User: How does a small helical binder grip a site made of loops, where aromatic rings that favor burial lie among acidic groups that favor water or polar partners? The target is a hydrolase from Chloroflexota.

Target sequence: MNIFFDVDYTILGADGSMRPDTEETFQKLIADGHVVYVWSGVGIRRAEVRRLGLESYVSDIFQKPIEDYEQGLATWGVTTRPDFVIDDHPEIVRNFGGFVCSPYYWRNANDTEMQQIYRVIADVVATGGSEHDAYRSGT

Starting minibinder: QLSEEQREQKEEIGKLIRQAESRIKSSHNSKNSKAAYIIIEAIKEYIRENEDFTHEDGKIIIKILKKLLKILQ

Predicted starting complex, target first:
């Protein structure tokens, strides 16, 4: 699958900390044959992706549409349609399908959201869906 | 107990920052949006540099963020 992660409050807290298990999750997704992308409503976040040590796992970095999602792919030059979106904003996840994550605000070593995201993706591959409350099948 | 109060307060601060940033993204790049962005970035830097800020400092931060949200309506 083509898997798209949002940056702010998904991977990155307001304090600049990375959500626990992000690198491990990217590694496992790639090992399972997925393609990982990053996008953000504020622009191309290459500097942040590099600072977090994630650049080698990410196939491309896009600007994310904040409205009119399907048309917005063309508007922002998003050349790959998402199969699965991870975002703290539920509307974009409802559109493409994926996981609505809890917002990650500040460093929290007890956050397990990335582990749950990985499990849901594995269940979607195995069964076509998930019973997790954060999962959305898309429209 | 004080740590628990700080965690709850930091979560409220995070929610207010996220809400304010969302309103800035949907604004017309007004003078208020530009000023609010600068203030929000300063608050985030303060919290990053001062993880052990007092509960009283947190009350001031929350008051500032609530005023910014009202201006950004």
């Amino acid at each position: 699958m083509n898997i798209f992660f949002d940056v702010d409050y998904t991977i990155l807290g307001a304090d600049g900390s990375m959500r626990p298990d992000t690198e491990e999750t990217f590694q496992k997704l790639i090992a399972d044959g997925h393609v990982v992308y990053v996008w953000s409503g504020v622009g191309i976040r290459r500097a942040e992706v590099r600072r977090l040590g994630l650049e080698s796992y990410v196939s491309d970095i896009f600007q994310k549409p904040i409205e009119d999602y399907e048309q917005g792919l063309a508007t922002w030059g998003v050349t790959t349609r998402p199969d699965f979106v991870i975002d703290d904003h539920p509307e974009i996840v409802r559109n493409f399908g994926g996981f609505v994550c809890s917002p990650y605000y500040w460093r929290n070593a007890n956050d397990t959201e990335m582990q749950q995201i990985y499990r849901v993706i594995a269940d979607v591959v195995a069964t076509g869906g998930s019973e997790h409350d954060a999962y959305r099948s898309g429209t | 107990q004080l740590s628990e109060e700080q965690r709850e307060q930091k979560e409220e601060i995070g929610k207010l920052i996220r809400q304010a940033e969302s309103r800035i993204k949907s604004s017309h790049n007004s003078k208020n949006s530009k000023a609010a962005y600068i203030i929000i970035e300063a608050i985030k830097e303060y919290i990053r540099e001062n993880e052990d800020f007092t509960h009283e400092d947190g009350k001031i931060i929350i008051k500032i963020l609530k005023k910014l949200l009202k201006i950004l309506q």

Expert: It has to cover the rings without stranding the charges. In the starting model, binder helix 1 lies across target Y9, Y105 and W106, while helix 2 meets target A14, D15 and W106. All structures and effects on binding here are calculated, with no experiment behind them.

User: The first mutant combines G14I and E21Y in helix 1. G14 grazes target Y105 and W106, and E21 packs against and hydrogen-bonds to target Y9.

Expert: Computed binding goes down. I14 presses on both rings, Y21 leaves Y9 for target V42, and the binder shifts, losing K10's backbone hydrogen bond to W106. Either added bulk or the lost Y9 bond could be responsible.

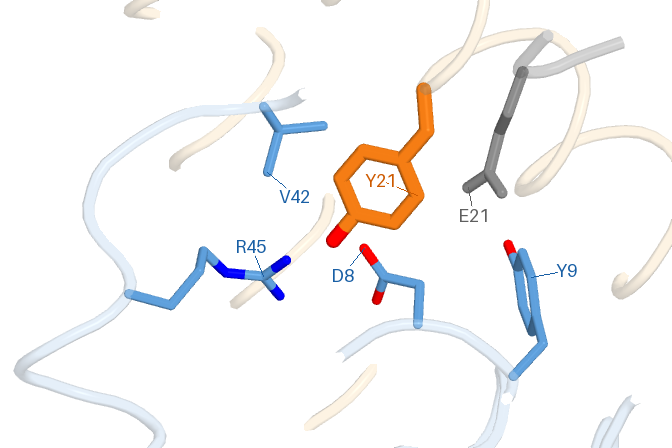
E21Y near target Y9 and V42, with the old side chain gray, the new one orange and target residues blue. Each close-up shows one of several predicted models, with close polar atoms joined by dashes; the description keeps to bonds found in a majority of the models.

User: What about K44R in helix 2, where the lysine rests on target A14?

Expert: It scores below the start. Arginine forms a salt bridge with target D8 and a hydrogen bond to target G13's backbone, but binder K10 and I17 lose interactions with W106, which may outweigh those gains.

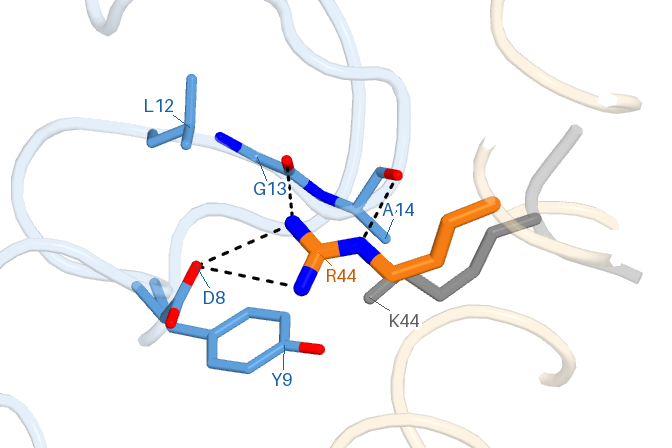
K44R with target D8, G13 and A14.

User: And I13T with R48Y? I13 touches target W106, and R48 lies against target D15.

Expert: Predicted affinity falls sharply. The model cannot place the binder reliably, so neither substitution can be singled out.

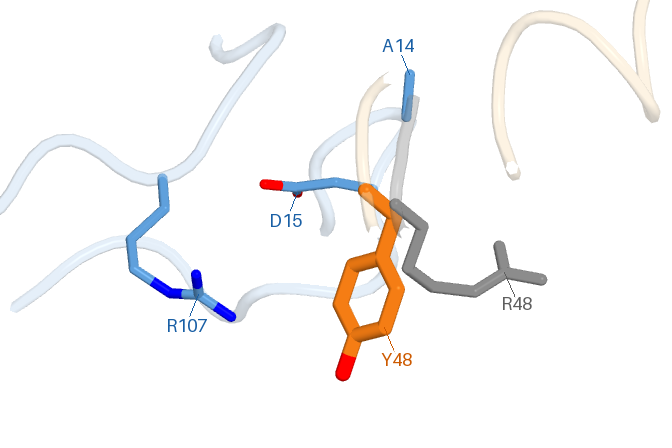
R48Y with target A14, D15 and R107.

User: Suppose E21S accompanies K44R, changing the residues on target Y9 and A14.

Expert: This mutant scores far below the start. R44 again bridges to target D8 but also nears positive target R45, and binder I17 leaves W106. S21 keeps the Y9 hydrogen bond without the packing. Since K44R alone costs less, that packing probably matters.

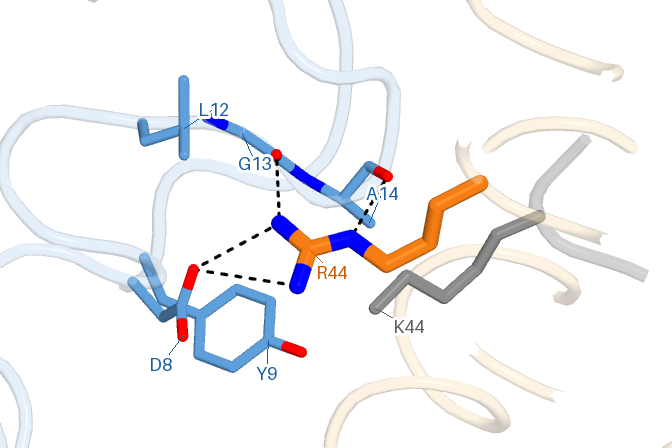
K44R with target D8, Y9, G13 and A14.

User: How do R18V and R48L fare? R48 touches target D15. R18 packs against target Y9, P103 and Y105, and holds target D88 by a salt bridge and a backbone hydrogen bond.

Expert: They are predicted to destabilize the complex greatly, and no dependable arrangement emerges. Valine lacks arginine's reach and charge, making position 18 the suspect.

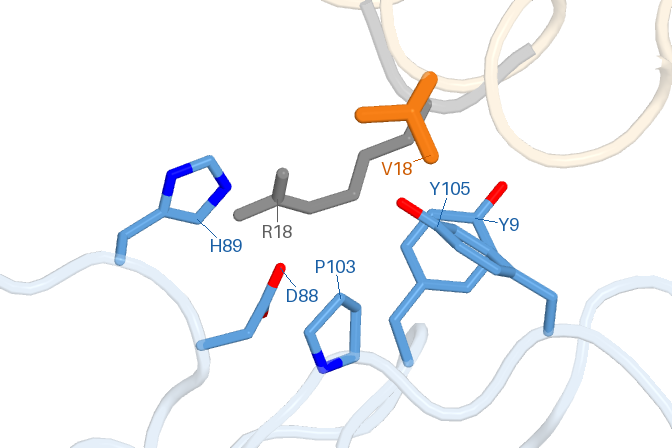
R18V with target Y9, D88, P103 and Y105.

User: And R48L alone, beside target D15?

Expert: Computed binding is essentially unchanged, though leucine only brushes D15. Arginine seems dispensable here, which points to R18V as the previous mutant's problem.

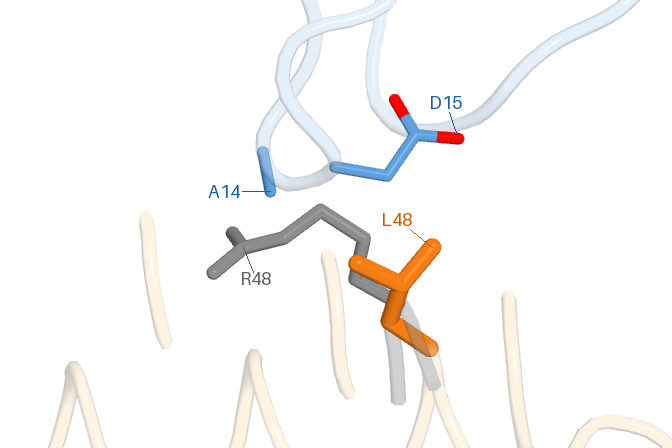
R48L with target A14 and D15.

User: Next, E21Y with R48K, replacing the partners of target Y9 and D15?

Expert: The pair is predicted to bind much more weakly, with no trustworthy placement. Because position 48 tolerates leucine, E21Y is the likelier cause, although it is not isolated.

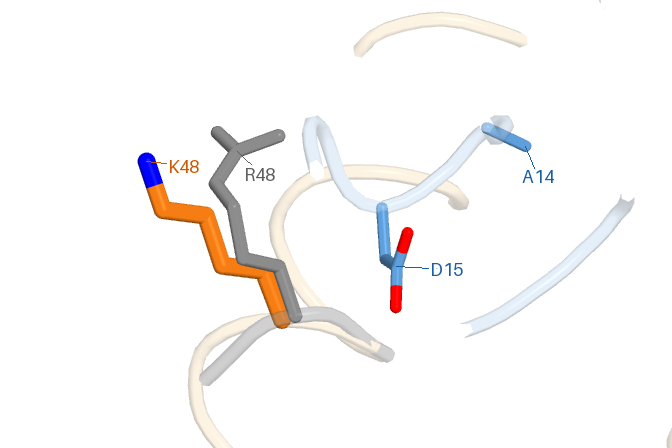
R48K, overlaid on the earlier design's pose, with target A14 and D15.

User: What of K10R and G14A? K10 packs on target W106 and bonds to it through the backbone, while G14 skims Y105 and W106.

Expert: Predicted affinity falls. R10 keeps lysine's interactions and A14 of the binder meets both rings, but binder K15, I17 and R18 each lose some packing. Even a methyl at position 14 may nudge the helix aside.

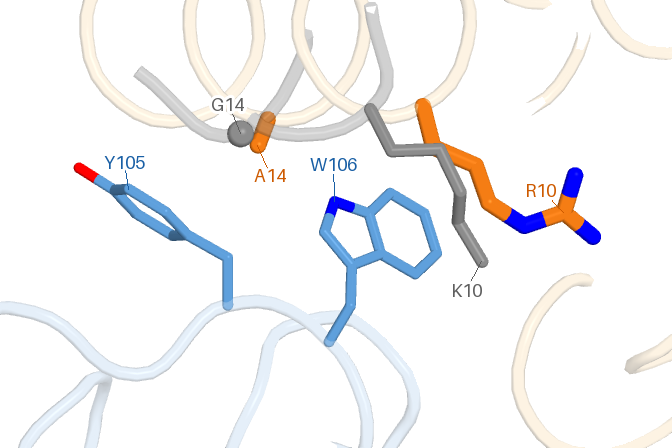
K10R and G14A with target Y105 and W106.

User: Consider E11P with G14M. E11 rests on target Y105, and G14 lies just off Y105 and W106.

Expert: Computed binding drops steeply, and the binder's position becomes uncertain. Proline could disrupt helix 1, or methionine could crowd the rings.

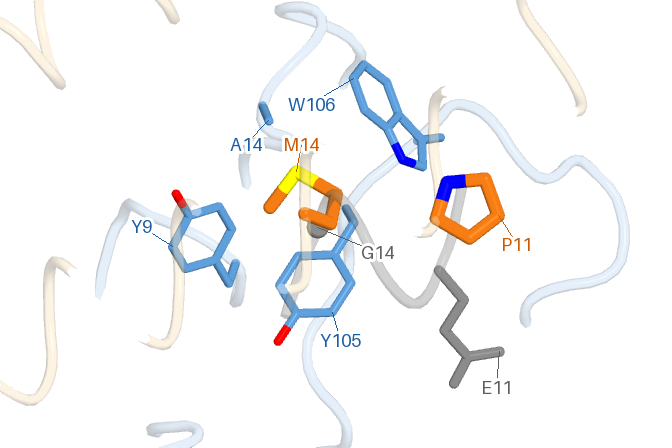
E11P and G14M with target Y105 and W106.

User: K15E reverses the charge of a lysine lying against target Y105. What happens?

Expert: It is predicted to stabilize the complex and becomes the running best. Glutamate keeps the packing and adds a hydrogen bond to Y105, the likely benefit. Binder K25 also picks up target G41.

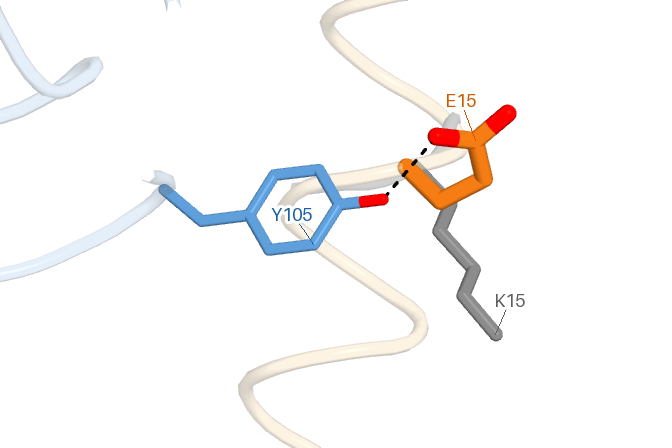
K15E with target Y105.

User: On that background, what does R18F do to the arginine contacting target Y9, D88, P103 and Y105?

Expert: Predicted affinity plunges, and no credible complex is modelled. Phenylalanine, like valine, cannot pair with D88, so aromatic neighbors apparently do not make this a purely hydrophobic position.

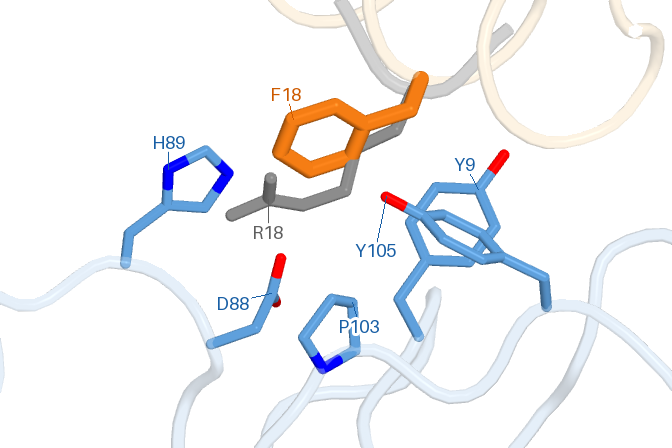
R18F with target Y9, D88, P103 and Y105.

User: How does K44R, at the contact with target A14, behave alongside E15?

Expert: It scores far below the running best. The salt bridge to target D8 returns, and binder I17 again loses W106. Reaching D8 may pull the binder out of register.

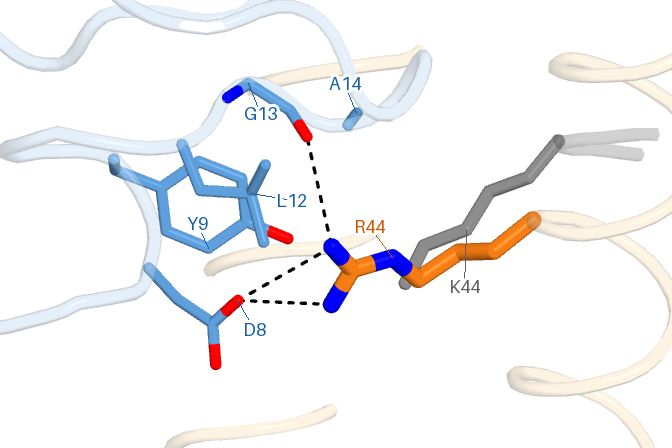
K44R with target D8, G13 and A14.

User: And E11Y with E21R? E11 now only grazes target Y105 and W106, while E21 hydrogen-bonds to target Y9.

Expert: Computed binding goes down heavily, with no reliable geometry to inspect. Swapping the acceptor at position 21 for a bulky cation is one possible cause, but tyrosine may contribute.

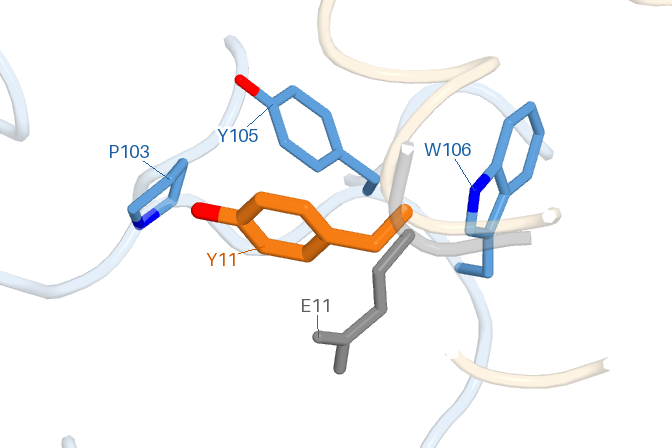
E11Y with target P103, Y105 and W106.

User: S22Y and S26K change helix 1 serines that have no lasting contact with the target. What follows?

Expert: Predicted affinity rises, and both join the running best. Y22 packs against target H89, while K26 touches target I66 and forms a salt bridge with target E67. The longer side chains probably help by extending the interface, though their shares are unknown.

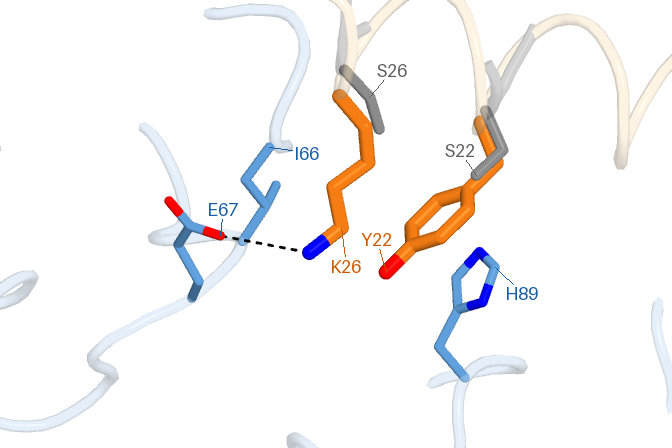
S22Y and S26K with target I66, E67 and H89.

User: What about E11L with R48V? E11 brushes target Y105 and W106, and R48 sits against target D15.

Expert: This mutant is predicted to bind more tightly, so both carry forward. L11 packs on Y105, V48 keeps the D15 contact, and binder E21 regains packing on Y9. Better coverage of the tyrosines may explain it, but neither substitution is tested alone.

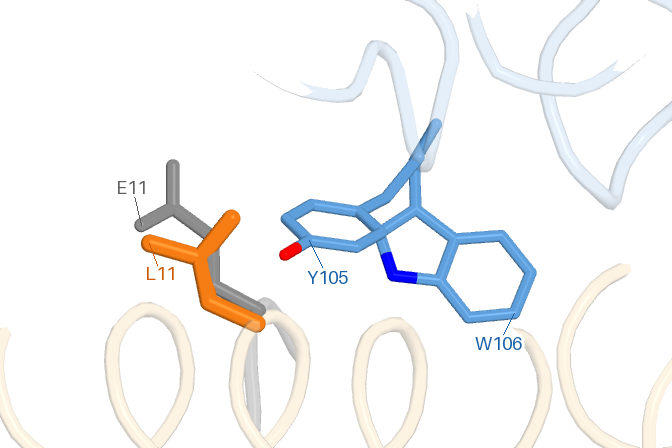
E11L with target Y105 and W106.

User: Now E15A and E21R. These glutamates pack against and hydrogen-bond to target Y105 and Y9, respectively.

Expert: They are predicted to destabilize the complex severely. Binder A15 still touches Y105, but R21 hardly reaches target D8 or Y9. Both hydrogen bonds disappear, a plausible source of the loss.

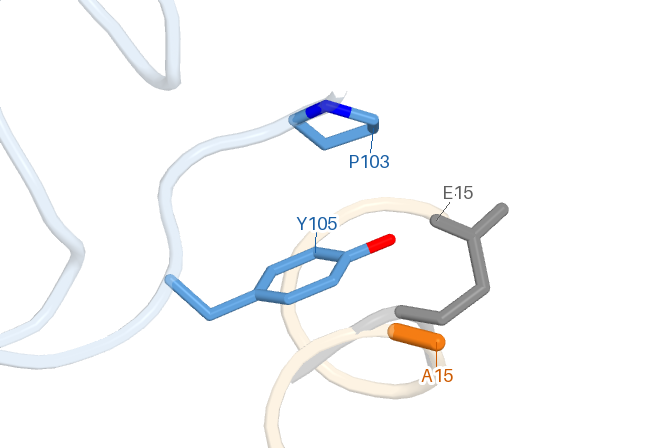
E15A with target P103 and Y105.

User: How about I13K with E15D? I13 now just skims target W106, and E15 packs and bonds with Y105.

Expert: The mutant scores well below the running best, by a large margin. Lysine still skims W106 and aspartate keeps both Y105 interactions, so the contacts do not explain it.

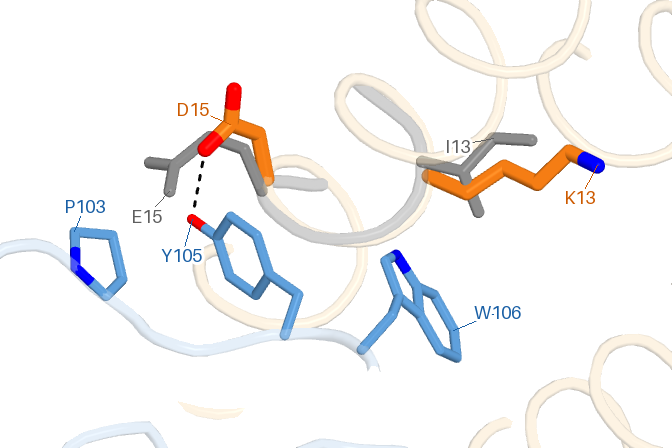
I13K and E15D with target P103, Y105 and W106.

User: And L11K with Y22R, where L11 packs on target Y105 and Y22 on target H89?

Expert: Computed binding holds about level, and the running best stays. Both replacements preserve the packing, and R22 adds a hydrogen bond to H89. Long side chains of differing chemistry seem acceptable here.

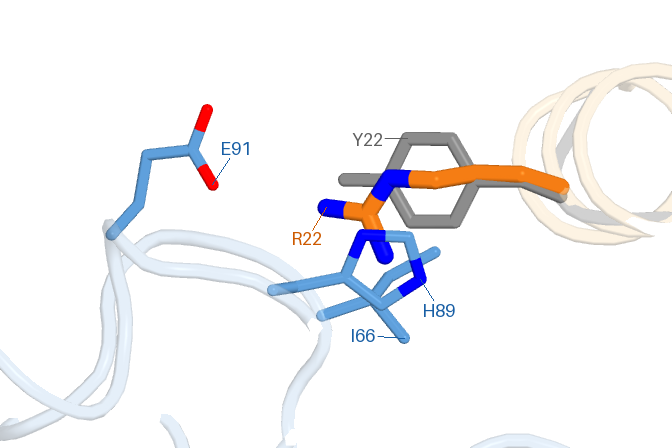
Y22R with target I66, H89 and E91.

User: Which design comes out best overall, and what does this target want?

Expert: The best carries E11L, K15E, S22Y, S26K and R48V. It scores far above the start, with a confidently modelled interface.

Final sequence: QLSEEQREQKLEIGELIRQAEYRIKKSHNSKNSKAAYIIIEAIKEYIVENEDFTHEDGKIIIKILKKLLKILQ

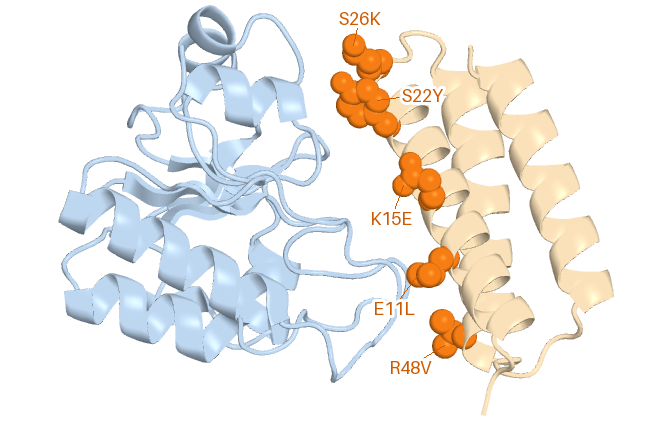
The final complex, with the target pale blue, the binder pale orange and side chains that differ from the start as orange spheres.

The predictions favor a helix anchored by R18, which pairs with target D88 amid Y9, P103 and Y105. They favor flanking glutamates at binder positions 15 and 21, packing against and hydrogen-bonding to Y105 and Y9. Binder K10, I17 and I47 cover target W106, and K44 rests on target A14. Long side chains at 11 and 22 suit target Y105 and H89, lysine at 26 suits target E67, and position 48 needs no charge.

They disfavor hydrophobic replacements for R18, and arginine at 44 despite its salt bridge. Enlarging G14, replacing I13 or E21, shortening E15 and putting proline in helix 1 also look risky, though those substitutions appear only in pairs. New contacts seem most useful when they leave the binder's hold on the aromatic rings intact.